Researcher: The target is an archaeal MoaD family protein, with this sequence: MRVKVQLFATLRRFGKEFEVEGNSLEEILKKLAERLGEEFYREIFDENGKIRSDRIITVDGRNIKDERPKLKEGSVIAIFPPIAGG

The starting binder is an antibody Fv, numbered sequentially along each chain: VH: QVQLVQSGAEVKKPGSSVKVSCKASGGTFSNMAISWVRQAPGQGLEWMGGINLFIDFINYAQKFQGRVTITADESTSTAYMELSSLRSEDTAVYYCARLILYVDLKRSTFSIFFDIWGQGTTVTVSS VL: QSALTQPASVSASPGQSITISCTGTSSDLFDYAGPSWYQQHPGKAPKLLIFDSDIRASGVSHRFSGSKSGNTASLTISGLQAEDEADYYCSSLDENDLIVFGTGTKVTVL

Folding the sequences together gives this model.
């Protein structure tokens, strides 16, 4: 599946939008981190290689914490830093 | 329909603390982000800090770091703001407000805004 | 954290249009997050008018419109009416992802 990953707020220092091919959210974000480098990896993944629980991540407008998103061809993943203001 | 109802007015002496409550009715409290905003007499709005219950994240404006504590009780759907070491300059109306994160995927835009405000709590600090 | 800069006051006669500016400290601040606008009558809580630079909140008159260009956001009130006399605030995120309000603008209807 080819998907778009959009970065928002201060994450835009790494770029605004990327096209990535993968079959799961984790695979896609790890591939993107390989392209963008270690600083981006640490923004998204914890020391155990898990997606940080305080990141706001949506798939086609649906937050991954609310429901299990299904990736499809042309899906849009949006990522935000923690915003506690919030 | 979501409403935010705050605790009543407070009169405090310098050096004491105040704890203001903000009870949410309607909606799902565990998915809310609540901020605290104050307004001194004749002055503008000043963001103090907020709690995002959906991601379990709290942050404070630098000016208030060390004096403000924001908490929530999910069993009562109530957020709290405690301000310590009060001074006369802390005399203000204190609002709670719900923060909404908005994304437009077609425009690739992002916005945050306060859609629901509490009625405000007047805190007066005088000797 | 720096406040967003607004003019202290703006006045006009009924039926005229006014524009309130909101200026950030960096040239791309509103590319990070689109601003929102609030109206506040004396003694009342603020009320949301505009979010994401130009989207009206539910129930807000079409006389209110928003825009952005560079590091400046604008709120326009067309067909000015007496009830528009209030304080107006912009808000967005700063460079540290913290909430910031504008300095506020008092609108006077002559």

Where does it sit?

Modeller: It covers the target's C-terminal tail, P81 to G86, a strand surface including F8, I56 and F80, and flanking residues such as T10, R12 and D66. Every structure and binding outcome here is computed, not measured.

Researcher: Tell me if the first step, heavy S108→Q, compromises binding.

Modeller: No, predicted binding is intact. This CDR-H3 residue keeps its backbone hydrogen bond to target R12, while trading its side-chain bond to R12 for one to E17 and contact with Q6. The exchange seems even, and the starting design remains the incumbent.

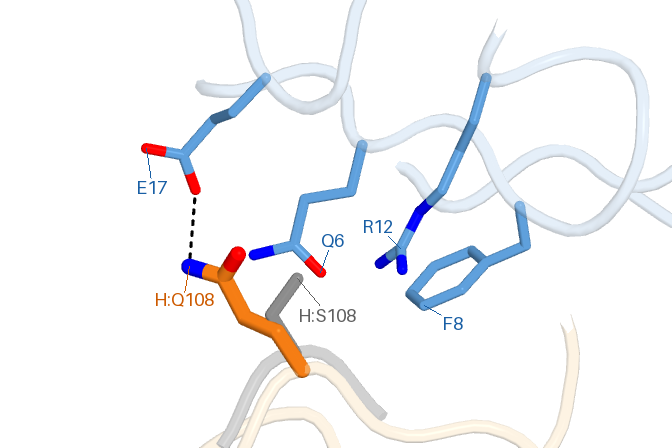
Heavy S108→Q, with the old side chain gray, the new one orange, and target Q6, F8, R12 and E17 blue. Here and below, any dashes link polar atoms that lie close in one sampled model; the description keeps to bonds found in a majority of the models.

Researcher: Describe how heavy F57→Y binds compared with the incumbent.

Modeller: It is predicted to bind about as well. Either ring at this CDR-H2 position lies against target P82, I83 and A84, so the hydroxyl appears to add little. Phenylalanine stays.

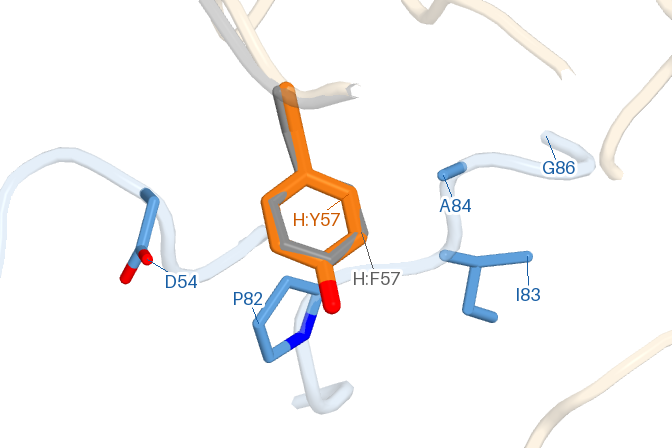
Heavy F57→Y beside target P82, I83 and A84.

Researcher: If heavy I51→V were made, would binding suffer?

Modeller: No, it is expected to hold steady. Both side chains only graze target A84 from CDR-H2, so losing a carbon probably costs little. The substitution isn't kept.

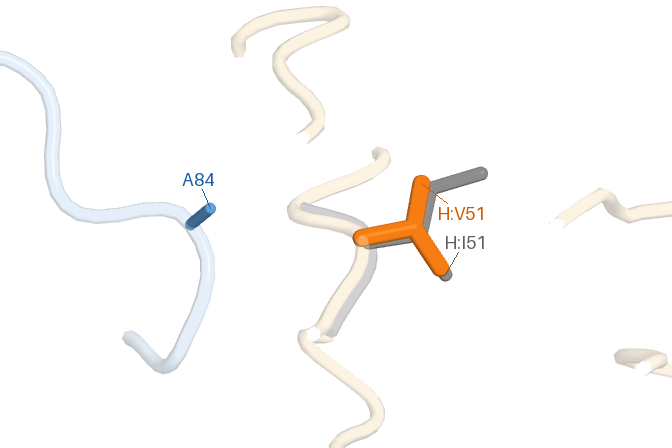
Heavy I51→V near target A84.

Researcher: Is binding better after heavy L99→T, or not?

Modeller: Better, by prediction. Leucine in CDR-H3 rests against target G85 and G86. Threonine keeps the G85 contact, and its backbone hydrogen-bonds to that of G86. Glycines offer only backbone, and a smaller neighbour may let them settle into bonding position. Elsewhere, heavy L105 gains a backbone hydrogen bond to target Q6, and heavy F110 exchanges target I83 for A9. This becomes the incumbent.

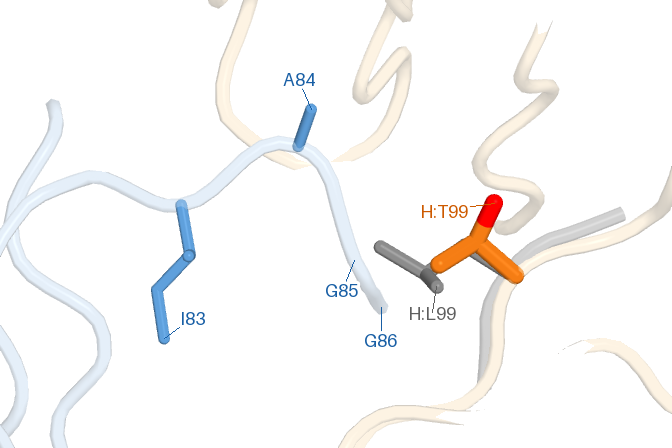
Heavy L99→T with target I83 through G86.

Researcher: Say what heavy A33→V does to the interaction.

Modeller: It loosens the modelled interaction. Alanine in CDR-H1 touches target G85, whereas valine meets G86. Other tail contacts form, but heavy N52, heavy L101 and light L93 lose their packing against target A84, F80 and I83, respectively. The added bulk may displace the tail. Alanine stays.

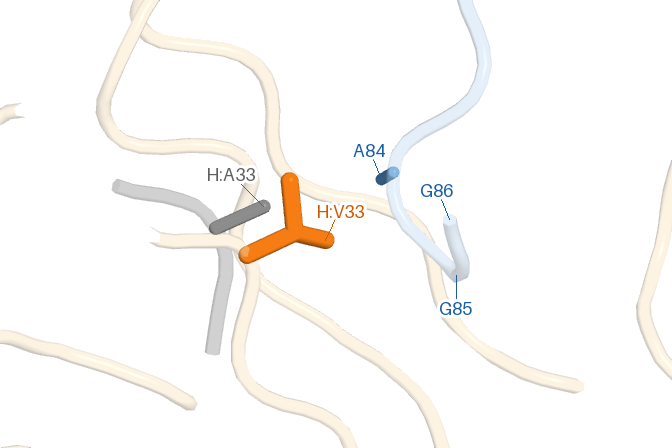
Heavy A33→V beside target A84, G85 and G86.

Researcher: Tell me if heavy F57→M compromises binding.

Modeller: Yes, predicted binding is compromised. The incumbent's ring covers target P82 and I83, but methionine holds only P82. Among other shifts, heavy N52 bonds to the target backbone at G86 and lets go at I83. A flat ring probably braces the tail better than a flexible chain, and phenylalanine is retained.

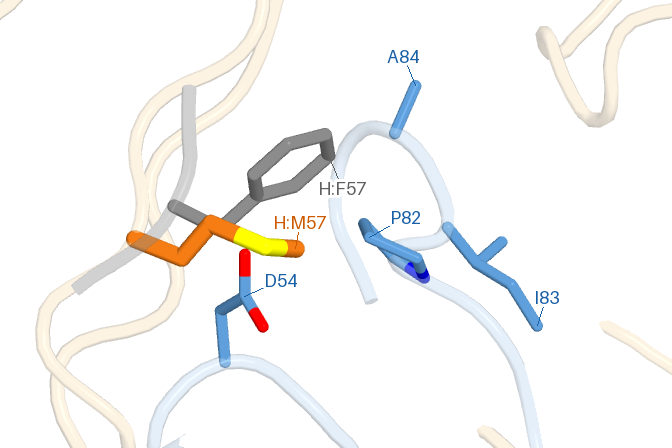
Heavy F57→M with target D54, P82, I83 and A84.

Researcher: Describe how heavy I112→N compares with the incumbent.

Modeller: Its computed binding is much the same. This CDR-H3 residue gives up hydrophobic contact with target I83 to touch G85 and hydrogen-bond to its backbone. The two plausibly cancel, and isoleucine stays.

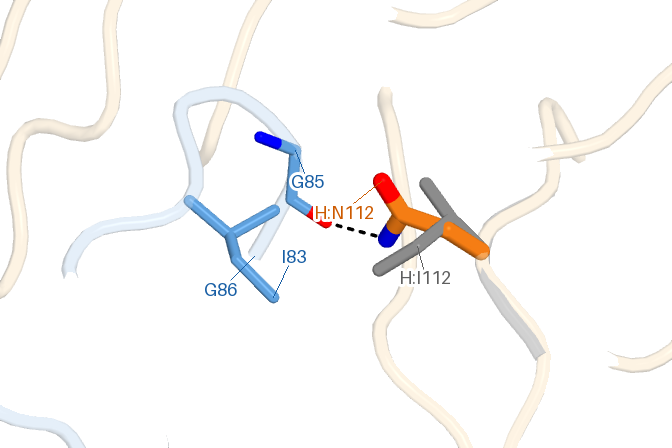
Heavy I112→N near target I83, G85 and G86.

Researcher: If heavy L101→N were made, would binding suffer?

Modeller: No, it holds steady in the prediction. Leucine in CDR-H3 touches target I56, F80 and G86, and asparagine keeps only G86. However, light Y32 gains a backbone hydrogen bond with target A9 and contact with R12, which may compensate, while heavy F110 shifts from target A9 to I83. The incumbent stands.

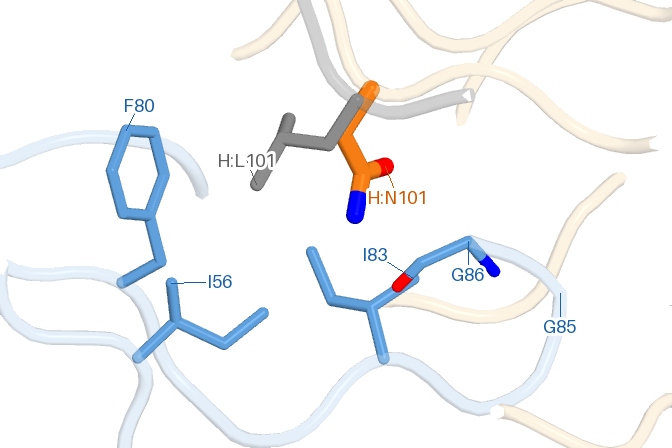
Heavy L101→N with target I56, F80 and G86.

Researcher: Is binding better after heavy L101→I, or not?

Modeller: It's predicted to be worse. Isoleucine also loses target I56 and F80, and heavy F110 again picks up target I83, but the light-chain gains seen with asparagine are absent. That, or branching close to the backbone, could be the difference; the lost contacts alone don't explain it. Leucine stays.

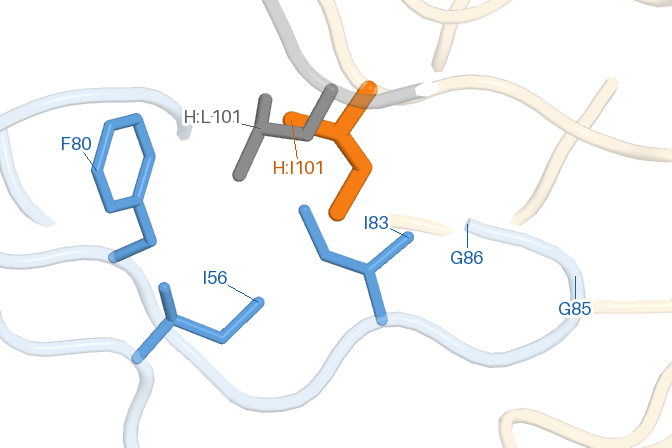
Heavy L101→I with target I56, F80 and G86.

Researcher: Say what heavy N31→K does to the interaction.

Modeller: It tightens the predicted interaction. Asparagine in CDR-H1 hardly reaches target D66, while the longer, positively charged lysine forms a salt bridge with that acidic loop residue. This likely accounts for the gain, and heavy K31 joins T99 in the incumbent.

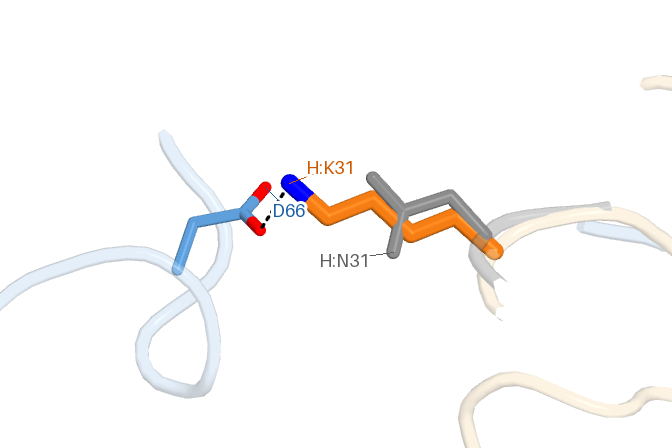
Heavy N31→K beside target D66.

Researcher: Tell me if the reversal, heavy T99→L, compromises binding.

Modeller: Yes, modelled binding weakens. Leucine still touches target G85, but the backbone bond with G86 disappears, and heavy I112 and light L93 both lose target I83. That supports the idea that threonine seats the tail better, and it stays.

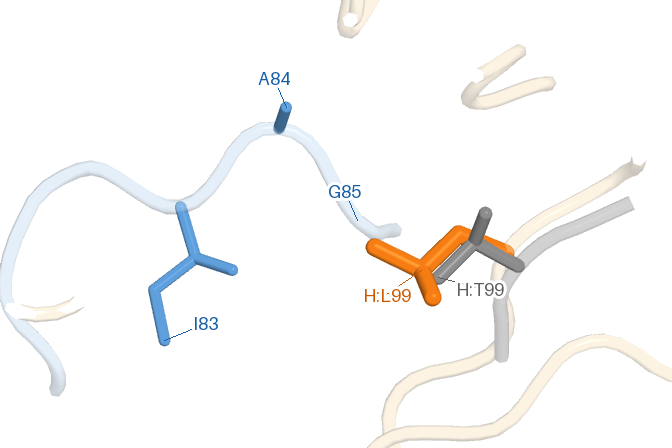
Heavy T99→L near target I83, A84 and G85.

Researcher: Describe how heavy F57→Y binds on this newer background.

Modeller: About as the incumbent does, the prediction says. Tyrosine preserves the ring contacts with target P82 and I83 and adds A84, without evident benefit. Phenylalanine remains.

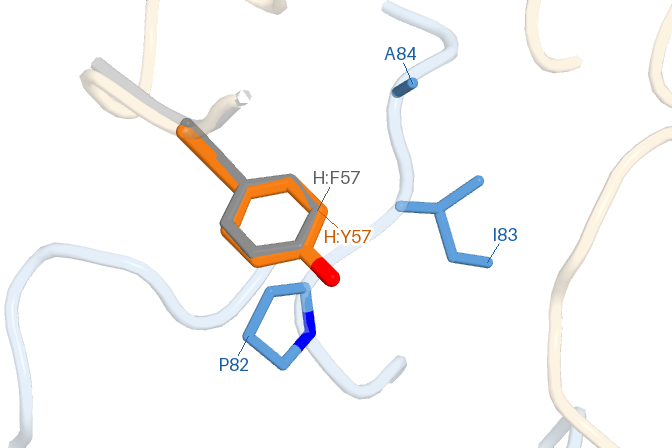
Heavy F57→Y alongside target P82, I83 and A84.

Researcher: If light Y32→V were made, would binding suffer?

Modeller: No, it is expected to hold. Tyrosine in CDR-L1 touches target A9 and T10 and hydrogen-bonds to the T10 backbone. Valine instead leans on target F8 and R12. Heavy S108 moves a hydrogen bond from target R12 to Q6, and some CDR-H3 packing is lost. The changes seem to balance, so tyrosine stays.

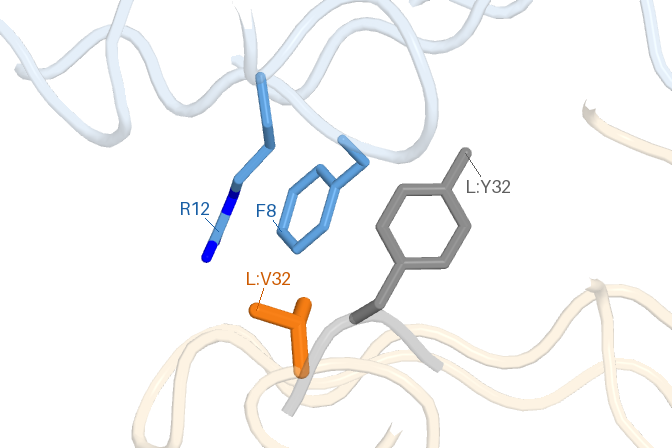
Light Y32→V near target F8 and R12, with the old binder overlaid on the new pose.

Researcher: Is binding better after heavy F57→M in the present incumbent, or not?

Modeller: No, the prediction is far worse. Methionine again keeps target P82 and loses I83. Heavy N52 now loses its hydrogen bonds to the target backbone at both I83 and G85, and heavy A33 parts from target G85. The ring appears to support its neighbours' hold on the tail, and it stays.

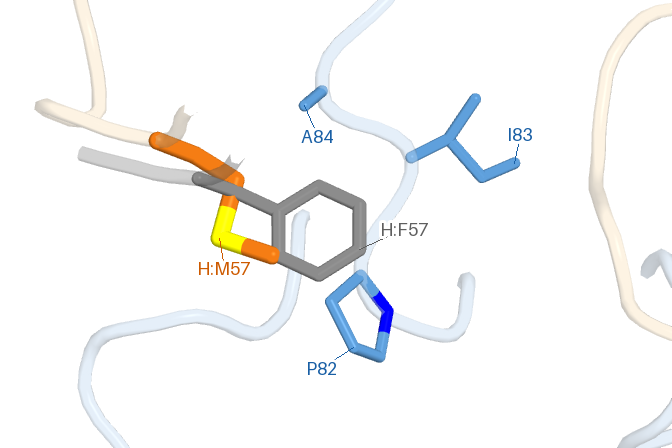
Heavy F57→M beside target P82, I83 and A84.

Researcher: Say what light Y32→Q does to the interaction.

Modeller: It tightens the computed interaction. Glutamine replaces tyrosine's contacts with a hydrogen bond to the backbone of target A9 and packing against R12. Heavy S108 gains a bond to target Q6, although heavy L105 loses target D60, heavy I112 loses target I83, and light D31 loses its backbone bond to target R12. Valine also reached R12 without helping, so the amide's hydrogen bond may be the difference. This substitution is kept.

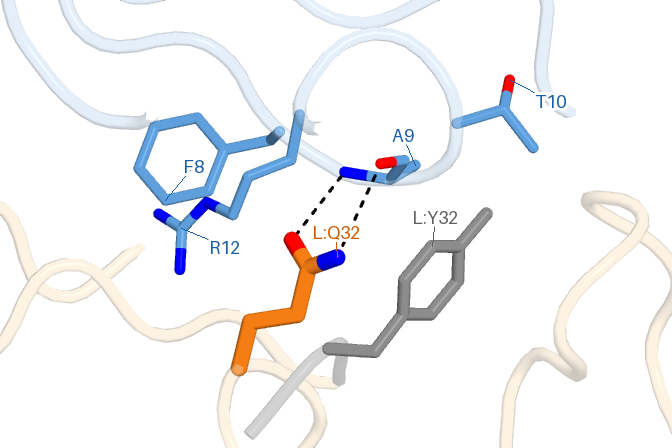
Light Y32→Q with target F8, A9, T10 and R12.

Researcher: Which design is best overall?

Modeller: The one carrying heavy N31→K/heavy L99→T/light Y32→Q. It is predicted to bind far better than the start, with a confidently modelled interface. Its sequence is: VH: QVQLVQSGAEVKKPGSSVKVSCKASGGTFSKMAISWVRQAPGQGLEWMGGINLFIDFINYAQKFQGRVTITADESTSTAYMELSSLRSEDTAVYYCARTILYVDLKRSTFSIFFDIWGQGTTVTVSS VL: QSALTQPASVSASPGQSITISCTGTSSDLFDQAGPSWYQQHPGKAPKLLIFDSDIRASGVSHRFSGSKSGNTASLTISGLQAEDEADYYCSSLDENDLIVFGTGTKVTVL

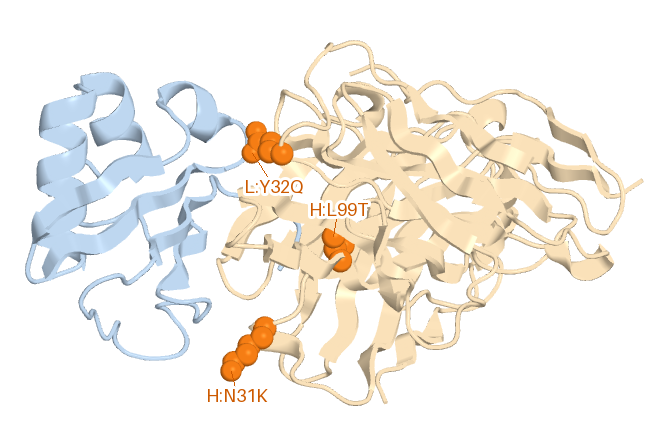
The whole final complex, with the target pale blue, the binder pale orange and side chains that differ from the start as orange spheres.

Researcher: What does this target want from a binder?

Modeller: The predictions favor a close fit around its tail, with hydrogen bonds to the tail's backbone. That means threonine over leucine at heavy 99, a small alanine at heavy 33, and an aromatic ring, phenylalanine or tyrosine, at heavy 57. At the edges, they favor lysine at heavy 31 to pair with target D66, and glutamine at light 32 to meet target A9 and R12.

Hydrophobic heavy I55, L101, V103 and F110 cover the target's strand surface, and heavy F54 lies along its loop at N63, K65 and D66. Heavy N52 hydrogen-bonds to the tail, and light D97 to target T10. Of those binder residues only L101 is varied, so the others' importance is inferred from contacts.

The predictions argue against methionine at heavy 57, valine at heavy 33 and isoleucine at heavy 101, although asparagine is tolerated at 101. They also suggest weighing each new hydrogen bond against the contacts it replaces, since the exchanges at heavy 108 and 112 bring no predicted gain.